# A minibinder on the strands and loops of an Algoriphagus β-barrel protein

The surface covered by this binder is made of several β-strands, flanked by a short helical turn and a protruding loop. It belongs to the target, an Algoriphagus outer membrane protein with a β-barrel domain. All structures and outcomes described here come from computation, with no experimental measurement.

Target sequence: MCENENLFYCLFIFMNYRPQLIFICLLFSPIVTWSQEFKVGMGIVSGEEKFNNSLIEIDTLSVYEGNLRAEEPRLMLYVQYAHSCGSRFKGTIGAQYYKSYASIFVTTPIEGVPIDSKKVTSLRSNNFEFPIGGSLNLFDINLLKFNLIAGIVPVFSFSSSPHFDEIPDGIDWTQEIVDALNAVETIPKKYHTNYLYGFSLEYWRMGLAFTRNHNFSSISNDYILYGESYSFERKTISNRVTLYYTLVRNNQR

Starting binder, 87 residues: MKFEKDEGGEVKFEINGTRFYFIVNDNNLIISIDIDGEEVVFIVKMPKEKNIKLAERIVEELKDKNIKTFEEFKEFLKELAKKVEEE

Structure prediction before any mutation:
């Protein structure tokens, strides 16, 4: 068997099938380097939503999202897969779920004063989050570990609001108010991306993570009323405390 | 009580167990109040300078009042806003 002929055929195959071979290797890499740790937990999400010019004025109507409820703690369910990349770094991918609520106010003028009275509806959201990031171990003393955490978070939100087919009985609303309240359904965005950062303190298999999330991309669509679009900027900032337990650890110890 | 920023901004505070959240921008004072477990919002449409003055007057005068309902606060706010607008 001639060494040059075998080498030539190997090089020929590689040169002609290189994209396909690279693609196949990329597809199988996650399977081979799959999770070394699987964690489950529960947490509390506390948000602070700040309006950044989020008041919309339409003739005599004003549309505004309330802020007092953003700080109310919300229960979050948490799972995470992790894989070590060296002695100090772990790549992580997870799934998280929590419910959220927002109040949207439509206001109209009070006669004789520069004050608007309010009408209100609500947005209820189910938030599914899939954080992708990393954990850097800074201190490891016996069973106690301190880690820095960072990542990006694709978010899928499924929102609903009440819909009024007609003016409710016994209520002093106009059709314009009803239409403005119903138009709130145009605001929720199905998906956006957050970024997160924080730290965790882990003892053996138990841990506490403290993270802060910010929206990286817009979390809202425009508010659309009577065919006209209005910018409805929303920011979300949330603080999270997560208690977790490492159910599976495939690397000794 | 003063806002932490001269340009307006936002302030949270509590008077007699009632939480308040004020936002002042160029043309609006947005007042969020937790009344009986529900969030209530008022929007006052005056120039920024008058809205800052109104916000400070609300804090000052609420210490002496026991306002518990939406209608009570609405009437209080109506009267006070008229005074500030005329100044």
């Amino acid at each position: 068997m001639c060494e040059n002929e075998n080498l030539f055929y190997c090089l020929f195959i590689f040169m002609n099938y290189r994209p396909q071979l690279i693609f196949i290797c990329l597809l199988f890499s996650p399977i081979v380097t799959w999770s070394q740790e699987f964690k489950v937990g529960m947490g509390i999400v506390s948000g602070e939503e700040k309006f950044n010019n989020s008041l919309i004025e339409i003739d005599t109507l004003s549309v505004y999202e309330g802020n007092l409820r953003a700080e109310e703690p919300r229960l979050m369910l948490y799972v995470q897969y992790a894989h070590s990349c060296g002695s100090r770094f772990k790549g992580t991918i997870g799934a998280q779920y929590y419910k959220s609520y927002a109040s949207i106010f439509v206001t109209t003028p009070i006669e004789g004063v520069p004050i608007d009275s309010k009408k209100v509806t609500s947005l209820r959201s189910n938030n599914f989050e899939f954080p992708i990031g990393g954990s850097l171990n800074l201190f490891d003393i016996n069973l106690l570990k301190f880690n820095l955490i960072a990542g990006i978070v694709p978010v899928f939100s499924f929102s609903s609001s009440p819909h009024f087919d007609e003016i409710p009985d016994g209520i002093d609303w106009t059709q314009e108010i009803v239409d403005a309240l119903n138009a709130v359904e145009t605001i929720p965005k199905k998906y956006h991306t957050n970024y997160l950062y924080g730290f965790s303190l882990e003892y053996w298999r138990m841990g506490l993570a403290f993270t802060r999330n910010h929206n990286f991309s817009s979390i809202s669509n425009d508010y659309i009323l009577y065919g006209e679009s209005y910018s409805f900027e929303r920011k979300t900032i949330s603080n999270r405390v997560t208690l977790y337990y490492t159910l599976v650890r495939n690397n000794q110890r | 009580m003063k806002f932490e920023k001269d340009e307006g901004g936002e302030v949270k505070f509590e008077i007699n167990g009632t939480r308040f959240y004020f936002i002042v921008n160029d043309n609006n004072l947005i007042i969020s109040i937790d009344i009986d477990g529900e969030e209530v919002v008022f929007i006052v449409k005056m120039p920024k300078e008058k809205n800052i003055k109104l916000a400070e007057r609300i804090v000052e005068e609420l210490k002496d009042k026991n306002i518990k309902t939406f209608e009570e606060f609405k009437e209080f706010l109506k009267e006070l806003a008229k005074k500030v607008e005329e100044e």

The target's strands present L55, Y64, F105 and T107, bordered by the charged E57 and K118. The turn carries N67, L68 and R69, and the loop P114, I115 and D116. Each mutant is built on and compared with the working design, the highest-ranked binder up to that point. Substitutions are always in the binder.

## The fourth strand and the target's loop

F42->Y adds a hydroxyl to a ring on the binder's fourth strand that rests against the target's I115. The mutant ranks worse and cannot be placed on the target with confidence. A polar tip may be unwelcome in these hydrophobic surroundings.

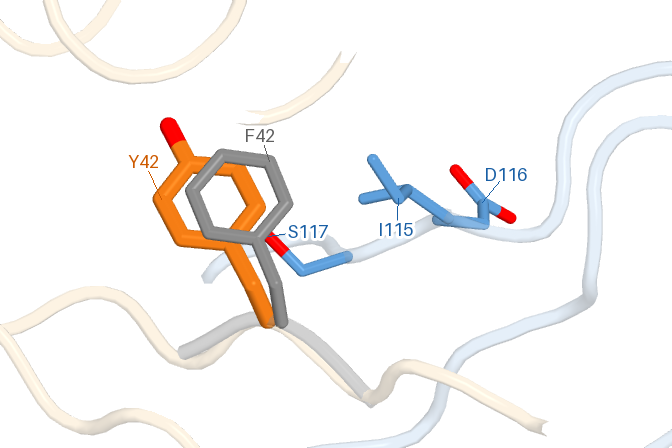
F42->Y near target I115, D116 and S117, with the old side chain gray, the new one orange and target residues blue. These views use one predicted model apiece and draw its polar contacts as dashes; the text counts only contacts that most of the models share.

I23->L and I43->V come together. I23, on the second strand, contacts the target's Y64, while I43 lies against L55 and T107 and pairs its backbone with D116. Predicted binding is essentially unchanged. L23 now meets the target's N53, and the shorter V43 only grazes its neighbors. These changes may offset each other, and neither is kept.

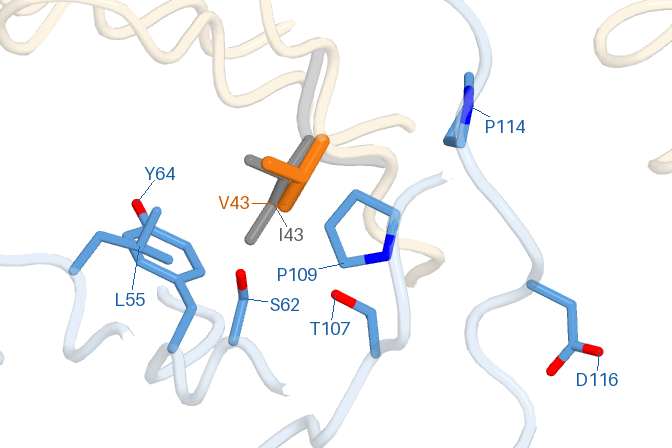
I43->V among target L55, Y64, T107, P114 and D116.

## Facing the helical turn

Y21->Q replaces a second-strand ring lying on the target's N67 and L68, and D34->F removes a third-strand salt bridge to its R69. The pair is predicted to improve binding and enters the working design. Q21 hydrogen-bonds to N67 while still touching L68, and F34 spreads over L68, R69 and E72. The binder's R19 also leaves the like charge of R69 and pairs with E71, although its E10 loses a salt bridge to K50. Better coverage of the turn plausibly explains the gain, but neither substitution can be credited alone.

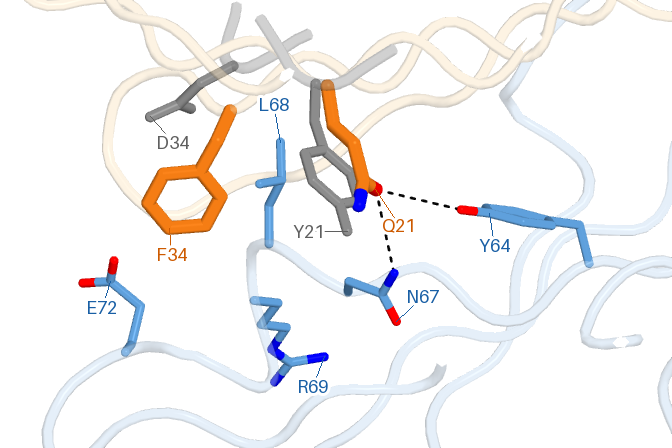
Y21->Q and D34->F beside target Y64, N67, L68, R69 and E72.

## The middle of the sheet and its margins

V44->F enlarges a fourth-strand residue that has no lasting contact with the target. Predicted affinity decreases, and no reliable binding geometry emerges. The ring may crowd the binder's own structure or the nearby loop.

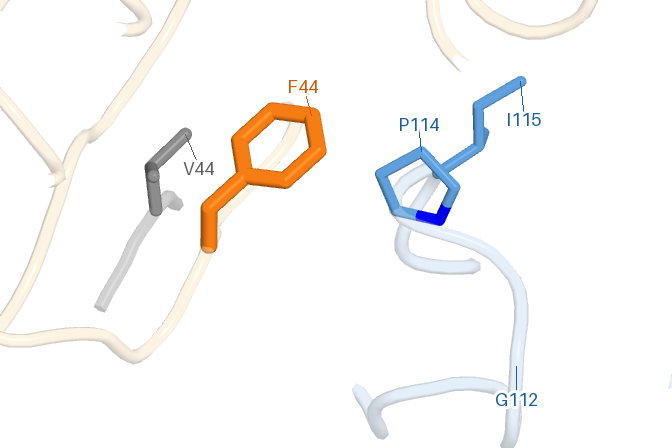
V44->F near target G112, P114 and I115.

I30->M alters a third-strand residue seated on the target's L55 and Y64. This mutant ranks far worse, and its placement is uncertain. Isoleucine is compact, β-branched and well suited to a strand, so the longer, more flexible methionine probably fits this patch poorly.

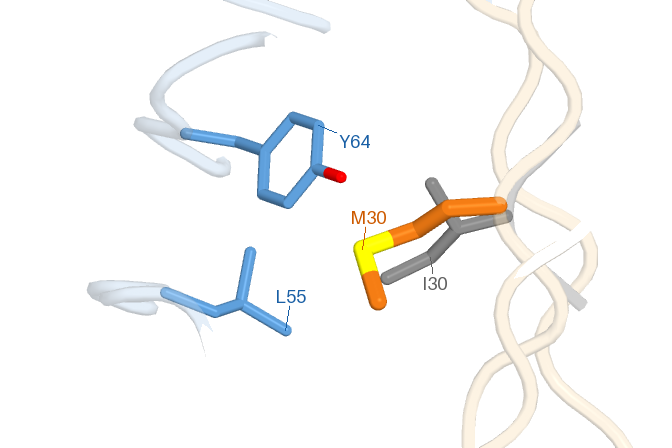
I30->M next to target L55 and Y64.

M46->V changes a loop residue without steady target contact, and E85->F a second-helix residue that just brushes the target's G112. Together they are predicted to impair binding. The complex is not confidently modelled, so the contacts cannot show which substitution is responsible.

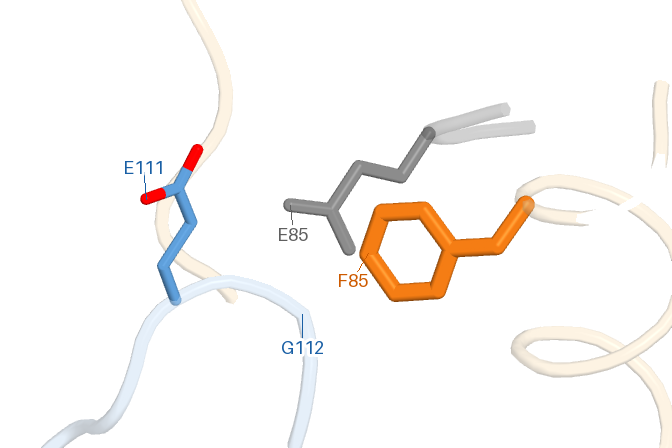
E85->F near target E111 and G112, with the mutant superimposed on the earlier design's pose.

F42->Y returns in the current working design, where F42 only skims the target's I115. Predicted binding is again reduced, with no dependable pose. Since the direct contact is so light, the hydroxyl may instead disturb the binder's own packing.

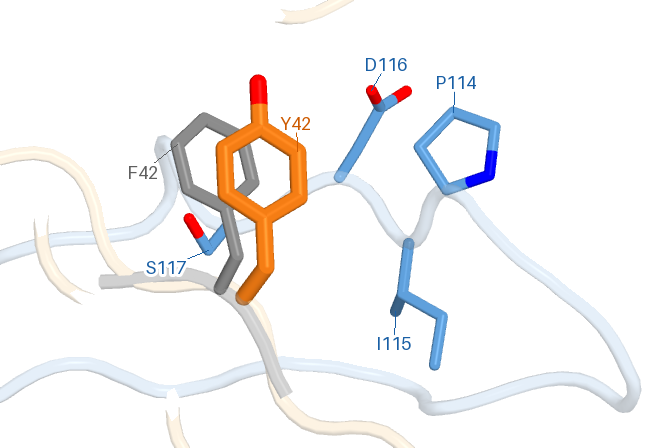
F42->Y alongside target P114, I115, D116 and S117.

K45->N replaces a fourth-strand lysine that forms a salt bridge with the target's E57. Predicted affinity decreases sharply, and the binder finds no convincing position. Asparagine lacks both the charge and the reach of lysine, which probably matter on a surface bearing E57 and D116.

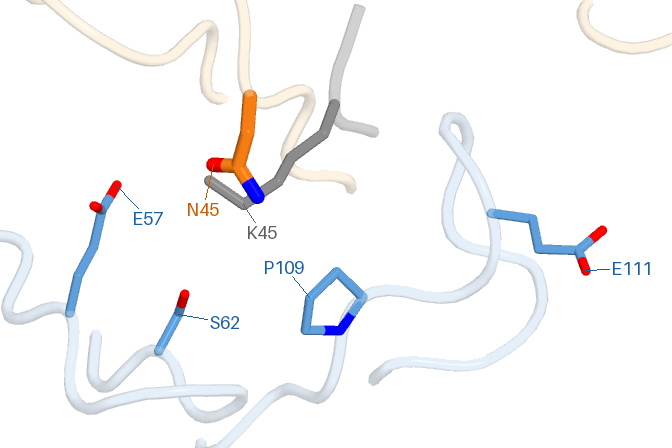
K45->N near target E57, S62, P109 and E111.

## Between the turn and the target's K118

Q21->L removes an amide that hydrogen-bonds to the target's N67 and lies against L68. The mutant ranks about the same, and glutamine stays. Leucine touches both residues, suggesting that nonpolar contact can stand in for the hydrogen bond.

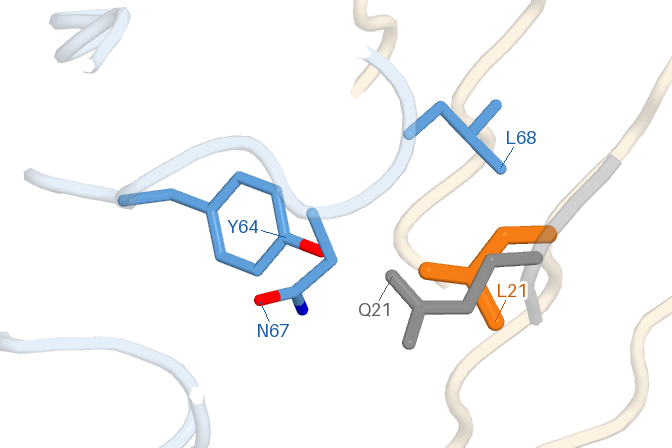
Q21->L beside target Y64, N67 and L68.

V40->D puts a negative charge on the fourth strand, where valine makes only glancing contact with the target's F105 and S117. It is predicted to boost binding and is carried forward. D40 lies against the target's K118 and forms a salt bridge with it, the likeliest source of the gain. Along the loop, the binder's K45 pairs with D116, M46 meets P114 and A81 meets I115, while its N28 loses a hydrogen bond to E57.

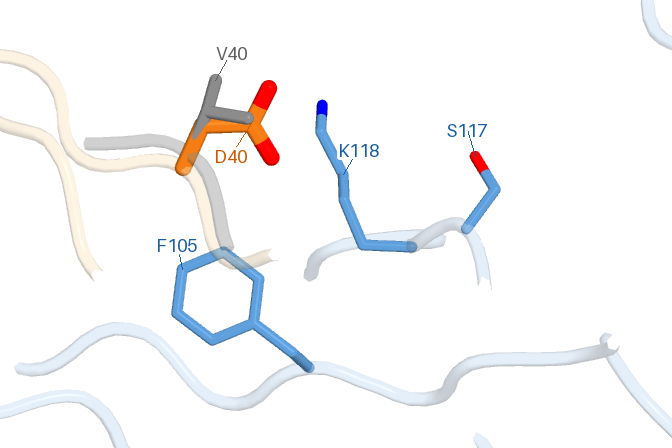
V40->D near target F105, S117 and K118.

F20->Y modifies a second-strand ring that scarcely reaches the target's L68. Predicted binding is reduced. Y20 makes no steady contact, and the binder shifts: I43 and V44 gain contacts with the target's loop, but Q21 and S32 leave L68, and R19 loses a salt bridge to E72. The looser hold on the turn may account for the result.

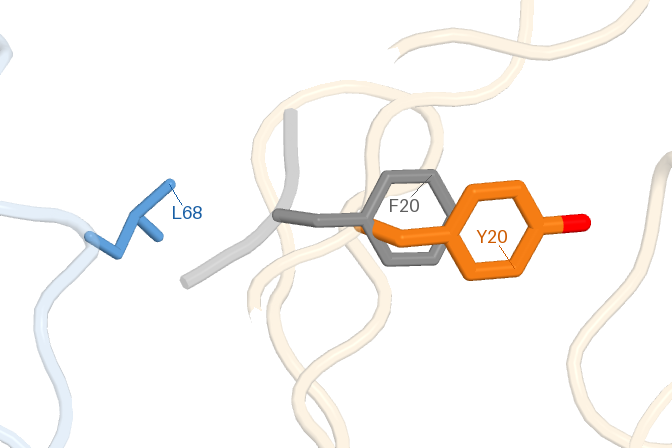
F20->Y with target L68.

D40->R reverses the charge that pairs with the target's K118. The mutant ranks worse. R40 finds a salt bridge with D116 instead, but the binder's I43 loses its backbone pairing with that residue, and K45 its hydrogen bond to S62. New hydrogen bonds elsewhere evidently do not compensate, and a positive charge probably sits poorly beside K118.

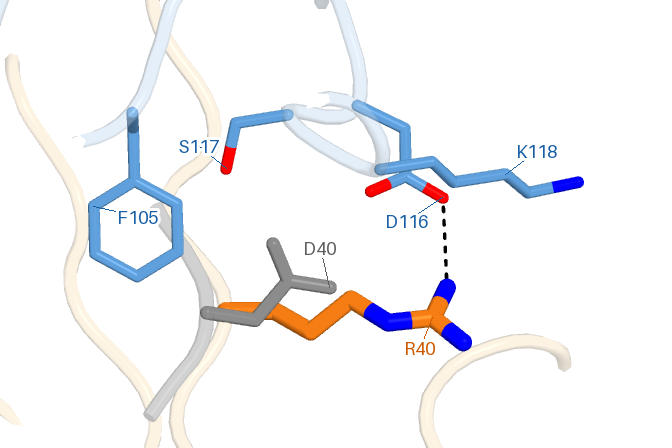
D40->R among target F105, D116, S117 and K118.

## The second strand and the second helix

I23->F introduces a ring where isoleucine now touches the target's N53. The substitution is predicted to diminish binding. F23 holds no steady contact, although the binder's I30 gains one with L55. The ring seems to add bulk without finding a surface to cover.

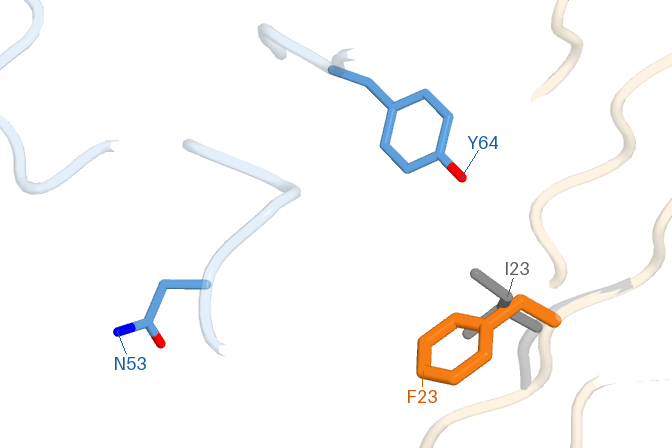
I23->F near target N53 and Y64.

D40->A removes the carboxylate paired with the target's K118, while A81->V enlarges a second-helix residue resting on P114 and I115. Predicted affinity decreases. A40 hardly reaches F105 and K118, and V81 keeps only P114. Loss of the salt bridge would fit the other results at position 40, but the valine may contribute too.

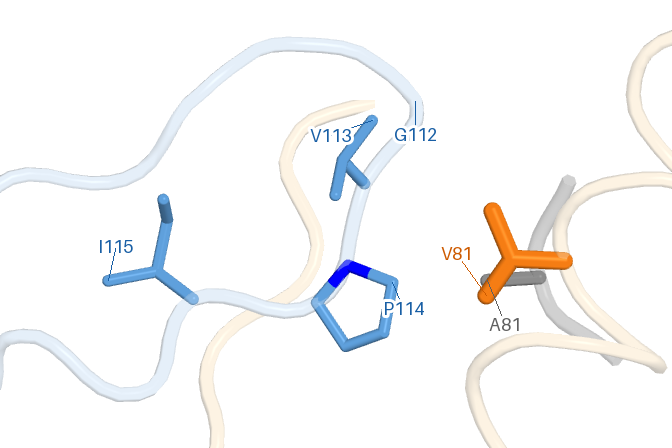
A81->V beside target G112, V113, P114 and I115.

N25->I makes a second-strand position hydrophobic, where asparagine has no persistent target contact. Predicted binding is improved, and the mutant becomes the working design. I25 itself only grazes the target's L55, but the binder's I30 settles on L55, Q21 hydrogen-bonds to Y64, and N28 regains its bond to E57. K45 loses its E57 salt bridge, so that particular pairing appears dispensable. The benefit may be indirect, with a β-branched residue steadying the strand.

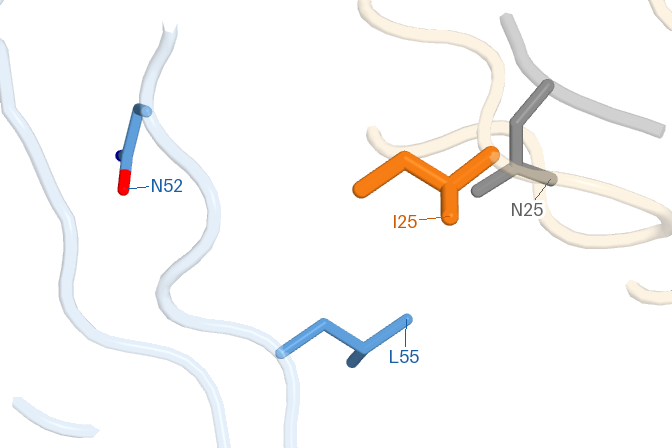
N25->I near target N52 and L55.

F20->Y is made again in this new background, with F20 still at the fringe of the target's L68. This time the ranking is about level, and phenylalanine is retained. Y20 again has no steady contact, so its effect apparently depends on the rest of the binder.

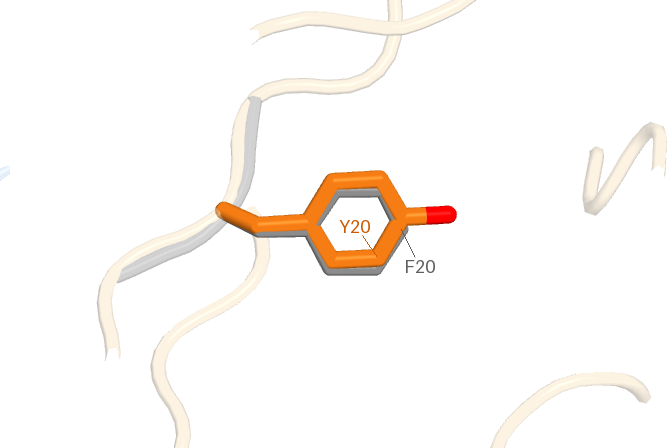
F20->Y, with no target residue close enough to draw.

T18->V exchanges a hydroxyl for a methyl at a second-strand position with no regular target contact. Predicted binding is effectively unchanged, and the substitution is not adopted. V18 makes no lasting contact either, which probably explains the indifference.

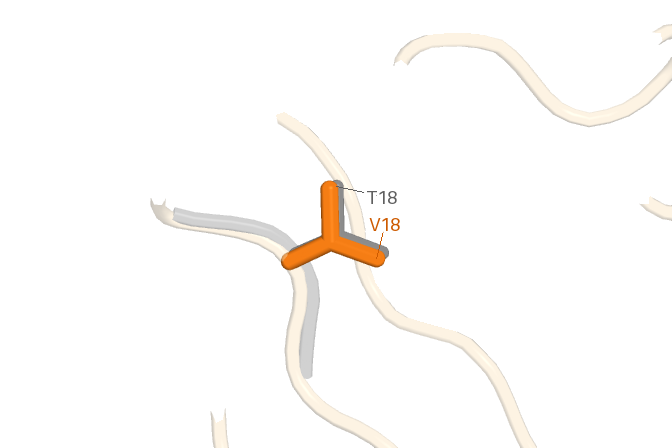
T18->V, with no target residue near enough to show.

## The assembled interface

The best design overall carries Y21->Q, N25->I, D34->F and V40->D. It ranks far better than the starting binder, and its interface is predicted with confidence.

Final binder: MKFEKDEGGEVKFEINGTRFQFIVIDNNLIISIFIDGEEDVFIVKMPKEKNIKLAERIVEELKDKNIKTFEEFKEFLKELAKKVEEE

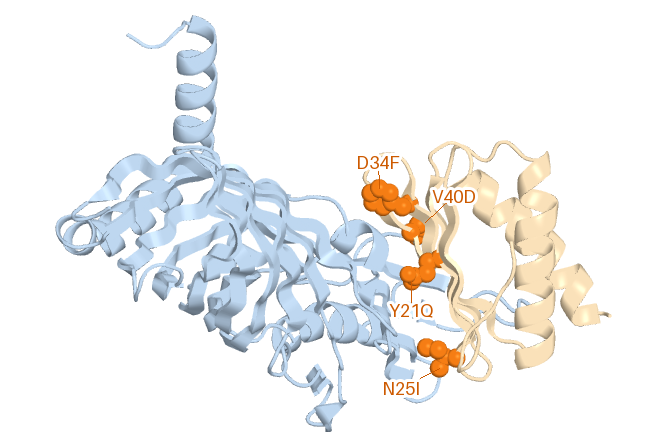
The final complex, with the target pale blue, the binder pale orange and side chains that differ from the start as orange spheres.

Over the target's strands, the predictions favor compact, β-branched hydrophobic residues. The binder's I30 covers L55 and Y64, V41 covers Y64 and F105, and I43 touches T107 while pairing its backbone with D116. Isoleucine is also preferred to asparagine at position 25.

At the turn, they favor aromatic F34 together with glutamine or leucine at 21, around the target's L68. In the final model, the binder's E39 hydrogen-bonds to the turn's backbone, and K12 and R19 meet the target's acidic residues. At the margins, the predictions favor an acid at 40 opposite the target's K118 and a long, positive side chain at 45 near D116.

Choices to avoid, on these predictions, are above all methionine at 30 and asparagine at 45, followed by arginine at 40, tyrosine at 42, and phenylalanine at 23 or 44. Tyrosine at 20 is neutral at best.